Design review of a nanobody against the metal ABC transporter ATPase of Paraburkholderia phenazinium

Target sequence, possibly a single domain of the protein: MGIHMQITYVGFAGSAQIESAAAVQFVRLERFGHAIAGCHLAIEALRERPALLARVSAASADAIGGMFGPRLLFDARLDLIARDGDLVPVEHCMHADPNVAVRTAFDKAERQLECGAVGARH

Starting nanobody, numbered sequentially rather than by an antibody scheme: QVQLVESGGGSVQAGGSLRLSCAASGSSLRVYVMGWYRQAPGKQRELVAAIFDTGFIYYADFVKGRFTISRDNAKNTVYLQMNSLKPEDTAVYYCKAIAYSGSVSGSTYQYWGQGTQVTVSS

Modelled complex:
Amino acid sequence: MGIHMQITYVGFAGSAQIESAAAVQFVRLERFGHAIAGCHLAIEALRERPALLARVSAASADAIGGMFGPRLLFDARLDLIARDGDLVPVEHCMHADPNVAVRTAFDKAERQLECGAVGARH
Amino acid sequence: QVQLVESGGGSVQAGGSLRLSCAASGSSLRVYVMGWYRQAPGKQRELVAAIFDTGFIYYADFVKGRFTISRDNAKNTVYLQMNSLKPEDTAVYYCKAIAYSGSVSGSTYQYWGQGTQVTVSS
């Protein structure tokens, strides 16, 4: 029984690289096709706040000190569609690298599925 | 904290229509998914439809084009237009919202309304 992924980009056009990275990560979920029918992955480009940037990348802030343009964070939001009739959110993940945000979201989803947090509702 | 208030339930004959509304209020949290679930006597609560802030919409297979979910972002309100109602659609319908804080890698929160009864007589 197969599972399907829908990807939506918000605030940017996406890329073939991000689509390929998401598809690779989605393979990790295929073994849970008994519990889930699919997932929705939303990737949103957010204009970061200066305080958040300073926390994450002090060294990088120094390296780009002559360029004070807005920096982007990517919020990867993953929701699992359970075969038992539920929409199960995964804790969202933000990162400056969208591939890292996507991978982290799928790491969390896999952990939830391995722990039986999806499809065990009764 | 999000509060959800459903309205629009009632009794109709088979083939009839109803429109459910759910207004969300009272939170600094970002509500990113709103949706409808239903629970018939003796059955598990099951997802009917969900609408995401990205514009993505999910419908359960049993809907088969009979129901339409929509959202008024200015009012933080979700609607479920139910057409061609069947006796098997009889259930308590619950509104659900999924929200997060605006922080990096923050927690998700799930909120439920109190439910509204829909009764479809043959």

All structures and binding outcomes here were predicted by computation, and none was measured.

Mutant 1. The binder bearing V33R, K96H and S105N was predicted to stick to the target about as well as the starting design, which stayed the best design so far. In CDR1, Val33 had only grazed target Leu87, whereas arginine packed against it, hydrogen-bonded to its backbone and formed a salt bridge with target Asp79. In CDR3, His96 gave up lysine's salt bridge to target Asp86 and bond to the Leu87 backbone, and Asn105 made no lasting contact. Three framework hydrogen bonds also disappeared, so gains and losses may have cancelled.

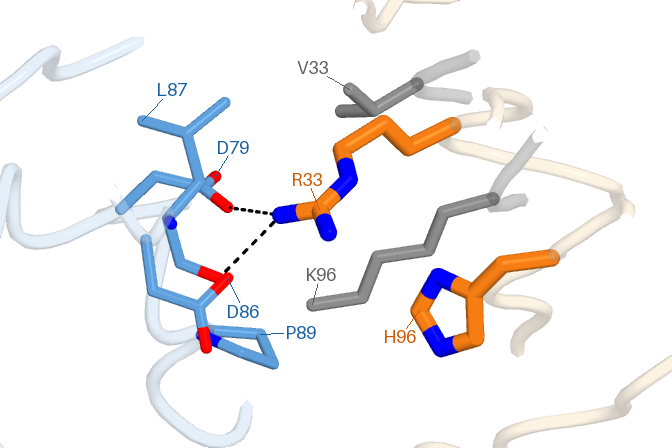
V33R and K96H near target Asp79, Asp86, Leu87 and Pro89, with old side chains gray, new ones orange and target residues blue. Dashes in these pictures mark polar contacts in a single prediction; the description keeps to bonds found in a majority of the models.

Mutant 2. For the V33L, I98L and S103G variant, predicted affinity declined sharply. Leu33 gained packing against target Leu87, but in CDR3, Leu98 kept only target Pro89 of isoleucine's two partners, Leu87 and Pro89. Gly103 lacked serine's backbone hydrogen bond to target His92. Glycine may have loosened the loop, though no edit could be blamed individually.

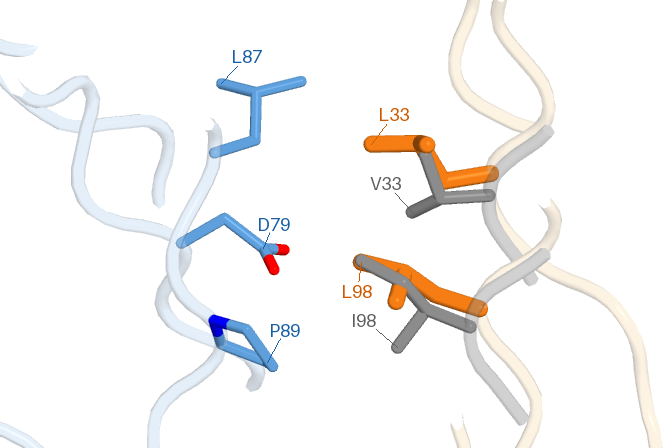
I98L and V33L with target Asp79, Leu87 and Pro89.

Mutant 3. The V104F substitution was neutral with respect to predicted affinity. The CDR3 valine had rested against target Met94, and the larger phenylalanine reached target Leu73 as well. Extra hydrophobic contact here apparently counted for little, and the edit was not kept.

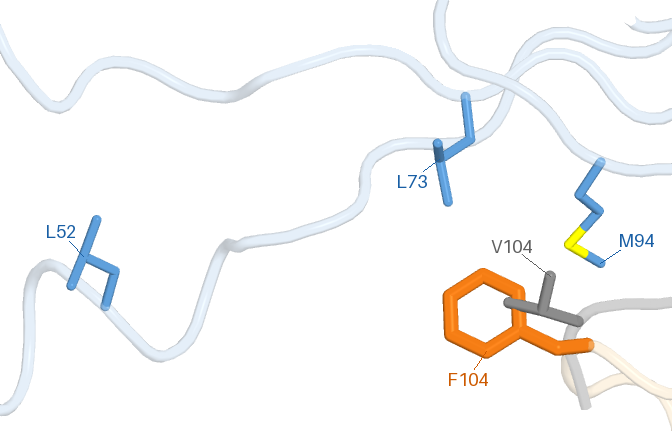
V104F with target Leu52, Leu73 and Met94.

Mutant 4. The predicted outcome of R30V, A50L and G106E was a large loss of binding. The complex could not be modelled reliably, so the new contacts were unknown. Valine could not replace the salt bridge from CDR1 Arg30 to target Glu44. The other edits enlarged CDR2 Ala50, beside target Leu87, and CDR3 Gly106, whose backbone had bonded to target His92. Lost charge pairing and crowding were both plausible causes.

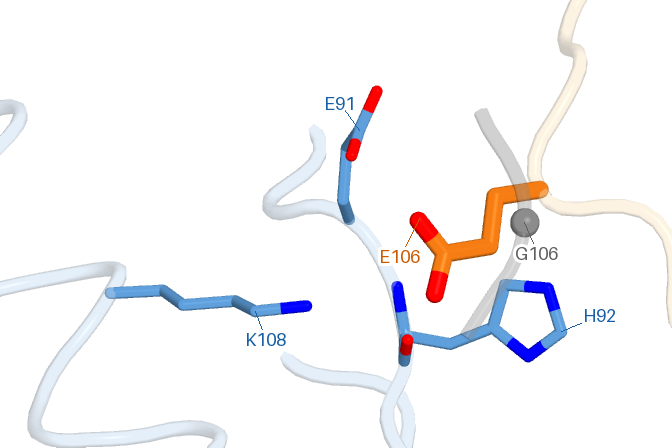
G106E with target Glu91, His92 and Lys108.

Mutant 5. When G102Y, G106Y and Q110I were introduced into the best design so far, modelled binding was weakened. In CDR3, Tyr102 reached target Leu46, and Tyr106 kept the backbone bond to target His92 while packing against His92 and Met94. Ile110 lay against target Pro89, as glutamine had. The added contacts did not explain the decline, but replacing two glycines with bulky rings may have strained the loop.

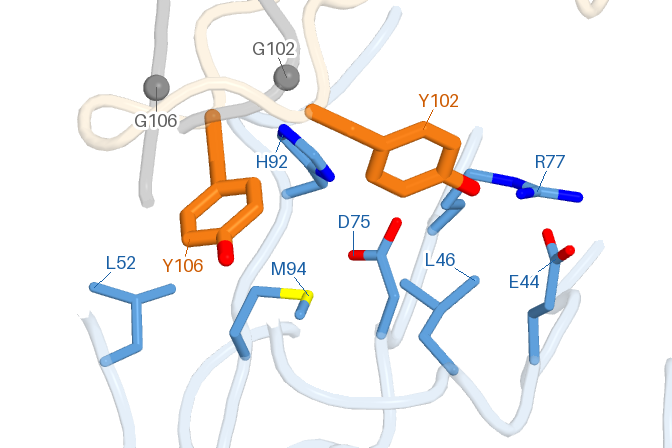
G102Y and G106Y among target residues including Leu46, Arg77, His92 and Met94.

Mutant 6. The binder bearing T108Q was predicted to stick far worse than the best design so far. Both side chains at this CDR3 position packed against target Pro89. Elsewhere, binder Tyr37 and Lys96 lost hydrogen bonds to the target's Leu87 backbone, and binder Arg45 lost one to target Arg121, but mutant 1 had shed those same bonds without a net penalty. The long, flexible glutamine perhaps fitted beside the proline less well than a compact, branched residue.

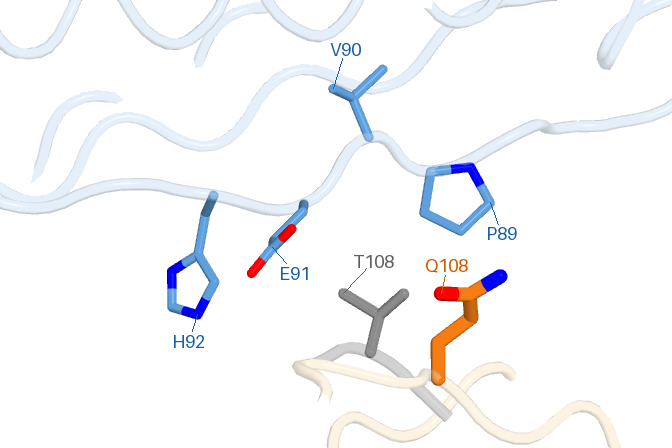
T108Q with target Pro89, Val90, Glu91 and His92.

Mutant 7. For the R30E variant, computed affinity declined. Arg30 had formed a salt bridge with target Glu44, despite lying near the like-charged target Arg77, while glutamate found no stable partner. Reversing the charge probably cost a useful attraction at this CDR1 position.

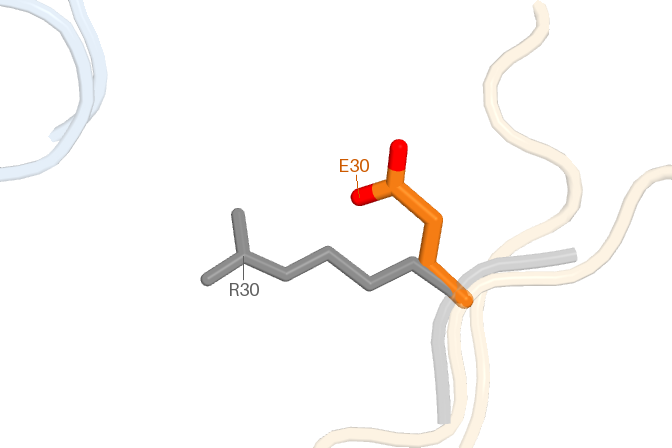
R30E, with the old binder overlaid on the new pose and no target residue near enough to draw.

Mutant 8. The T54L, Y58M and S107R substitutions greatly reduced predicted affinity. In CDR2, Leu54 retained threonine's packing against target Thr8 and Val10, and Met58 added target Leu87 to tyrosine's contact with Ile81. CDR3 Arg107, like serine, only brushed target Glu91. In the framework, binder Leu47 lost its contact with target Asp86 and backbone bond to Gly85, and binder Arg45 lost its bond to target Arg121. The longer side chains may have shifted the binder, but their effects could not be separated.

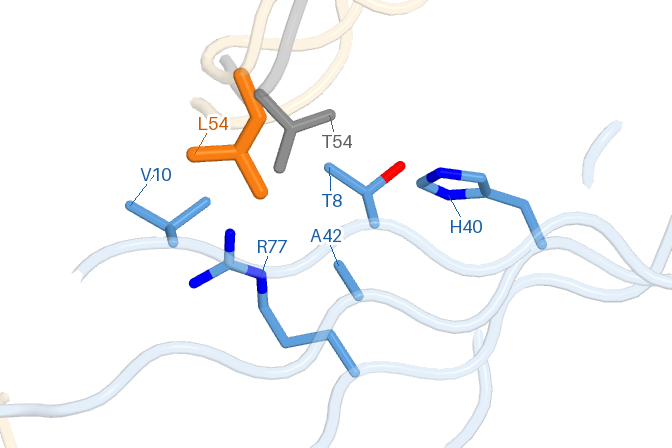
T54L with target Thr8, Val10, His40, Ala42 and Arg77.

Mutant 9. The predicted outcome of F56S was a loss of binding. The CDR2 phenylalanine had packed against Gln6 and His40 on the target's strands, whereas serine hydrogen-bonded to target Thr8 and His40. Those bonds, which must compete with water, apparently did not repay the loss of a broad aromatic surface.

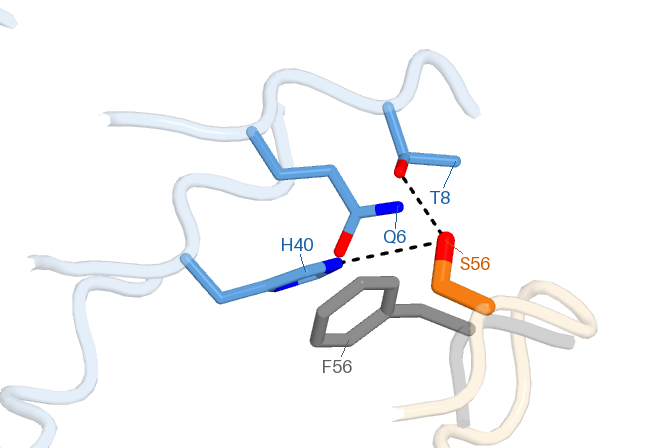
F56S with target Gln6, Thr8 and His40.

Mutant 10. When R30K, D53N and G102E were introduced, predicted binding was severely weakened. Although still positive, Lys30 did not keep the salt bridge to target Glu44. In CDR2, Asn53 removed aspartate's unfavorable charge near Glu44 but also its salt bridge to target Arg77. Glu102, like glycine, scarcely reached target Met94. Losing both bridges together may have contributed, though no edit was isolated.

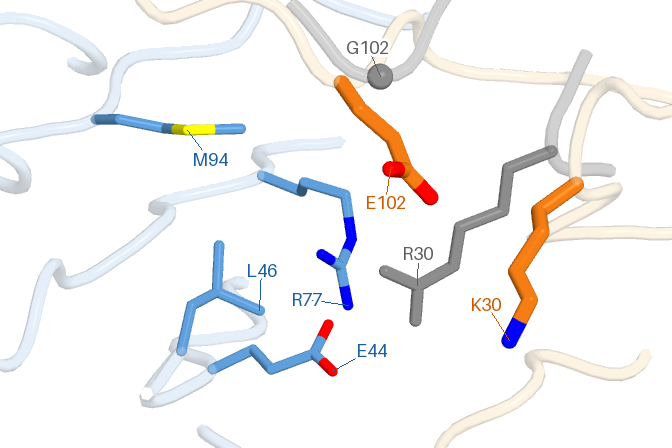
R30K and G102E with target Glu44, Leu46, Arg77 and Met94.

Mutant 11. The binder bearing Y32I, D53E and V104L was expected to stick far worse than the best design so far. No trustworthy arrangement of the complex emerged. CDR1 Tyr32 had packed against target Arg77, Asp53 had paired with that arginine, and Val104 had touched target Met94. Since position 104 had tolerated phenylalanine, removing the ring at 32 and lengthening the acid at 53 were the likelier suspects.

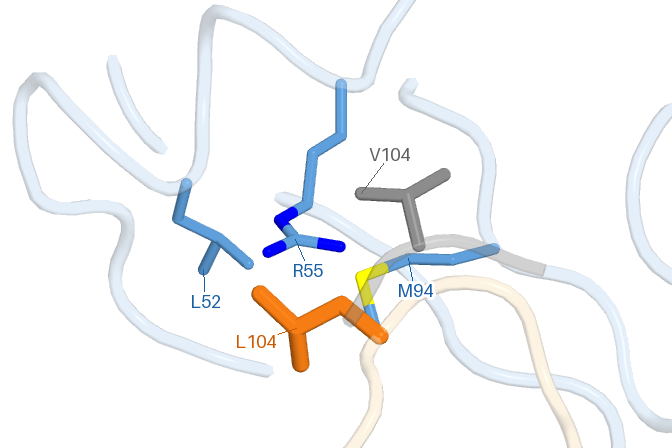
V104L with target Leu52, Arg55 and Met94.

Mutant 12. For the G102P variant, predicted affinity improved, and this mutant became the best design so far. Proline, like glycine, only skimmed target Met94, so direct contact did not explain the gain. Its ring restricts the backbone and may have held CDR3 in a shape suited to the target.

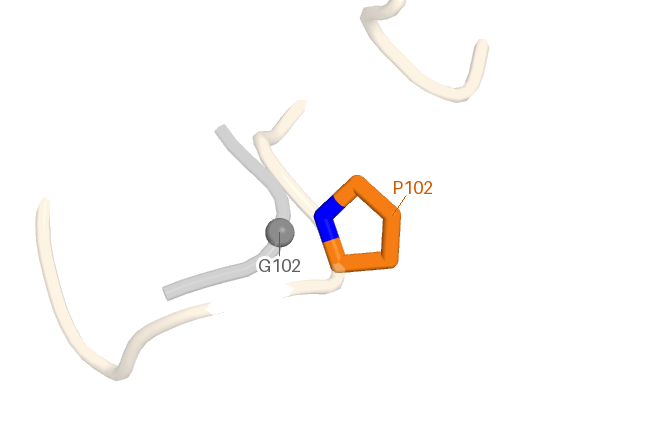
G102P, with no target residue near enough to draw.

Mutant 13. The T54R, P102S and T108H substitutions greatly reduced predicted affinity, and Pro102 was retained. The model gave no dependable placement of the binder. In the best design so far, Thr54 had packed against target Thr8 and His40 and hydrogen-bonded to His40, while Thr108 lay against target Pro89. Larger residues may have crowded both sites, and serine removed proline's restraint on the loop.

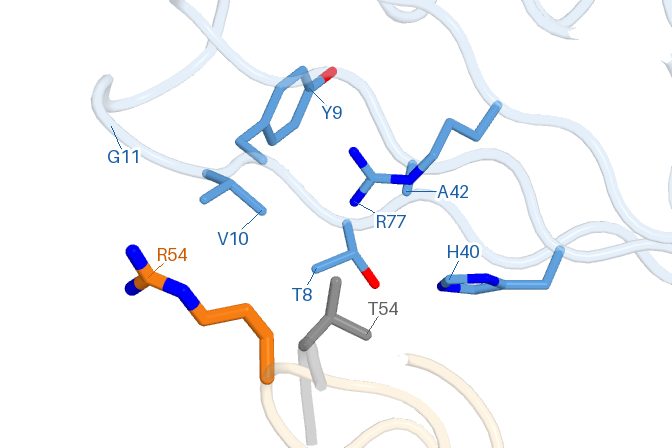
T54R among target residues including Thr8, Val10, His40 and Arg77.

Mutant 14. The predicted outcome of Y58V, S107V and T108V was a gain in binding, and all three were carried forward with Pro102. Val58 preserved the contact with target Ile81, and Val107 only grazed target Glu91. Val108, shaped like threonine but nonpolar, packed against target His92 as well as Pro89. Binder Tyr32 left target Arg77 to pack against and hydrogen-bond with His92, and binder Phe56 reached Ile81. Binder Asp53 lost its salt bridge to Arg77, and binder Ile98 lost target Leu87. The new packing may have outweighed those losses, but credit belonged to the edits as a group.

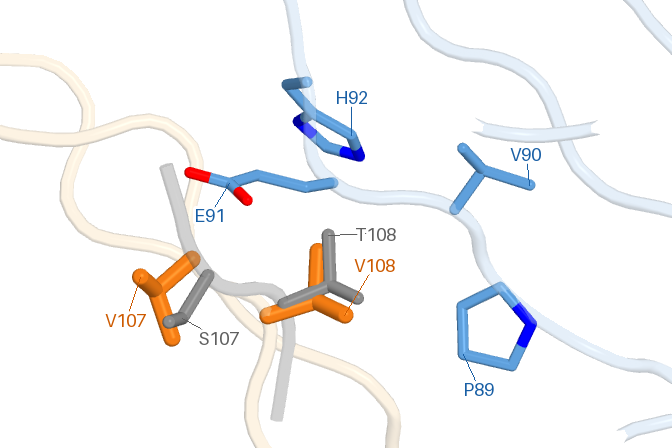
T108V and S107V with target Pro89, Val90, Glu91 and His92.

Mutant 15. When V104G was introduced into the best design so far, modelled binding was essentially unchanged, and valine was kept. In this design Val104 had no persistent target contact. Glycine made a backbone hydrogen bond to target Arg55, and binder Ser103 reached target Ala51. As with phenylalanine, new contacts from this part of CDR3 seemed to matter little.

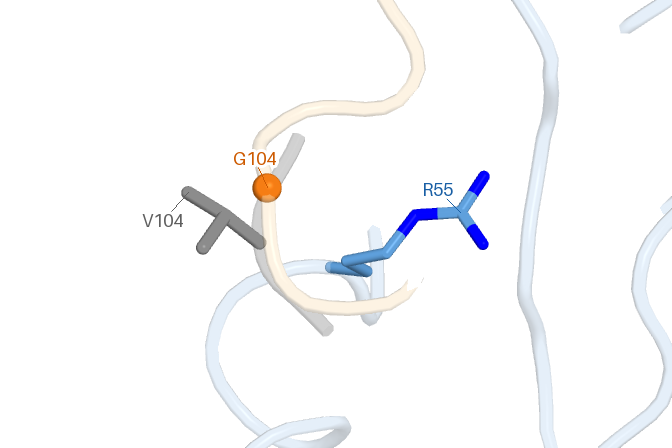
V104G with target Arg55.

Mutant 16. The binder bearing S28T was predicted to stick about as well as the best design so far, and the edit was not kept. Neither residue at this CDR1 position engaged the target steadily, which probably left the added methyl group with little to do.

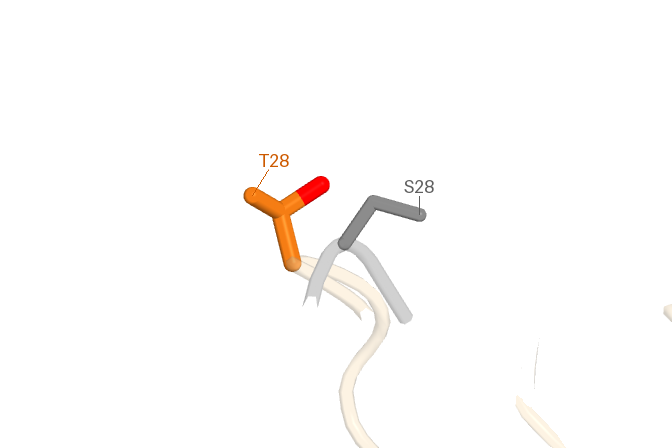
S28T, with no target residue near enough to draw.

The best design overall was mutant 14, carrying Y58V, G102P, S107V and T108V. Its interface was modelled with confidence, and it was predicted to bind far better than the starting nanobody.

Final sequence: QVQLVESGGGSVQAGGSLRLSCAASGSSLRVYVMGWYRQAPGKQRELVAAIFDTGFIVYADFVKGRFTISRDNAKNTVYLQMNSLKPEDTAVYYCKAIAYSPSVSGVVYQYWGQGTQVTVSS

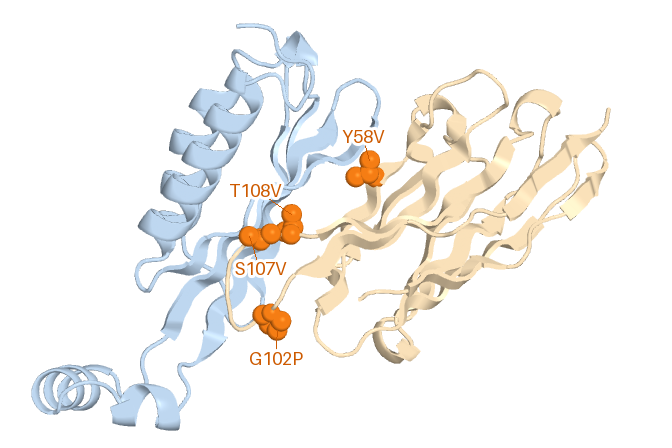
The whole final complex, with the target pale blue, the binder pale orange and side chains differing from the start as orange spheres.

The predictions favored a binder that covered the target's strands with aromatic and compact side chains. Binder Phe56 lay over target Gln6, His40 and Ile81, binder Phe52 over His40, Asp79 and Leu87, and binder Thr54 and Val58 against Thr8 and Ile81, respectively. Binder Ile98, Val108 and Gln110 gathered around target Pro89, while binder Tyr32, Tyr100, Val108 and the Gly106 backbone held target His92. Polar anchors ran from binder Arg30 to target Glu44, Tyr32 to Asp79, Tyr37 to Asp86 and Tyr100 to Arg77.

Single edits gave the firmest guidance: the models favored arginine over glutamate at binder position 30, an aromatic ring over serine at 56, proline over glycine at 102, and a short, branched residue over glutamine at 108. Bulk at 54 or 106 appeared only in combinations that fared worse, a weaker reason to avoid it. Positions 28 and 104 tolerated the single edits tried, and added contacts alone did not reliably improve predicted binding.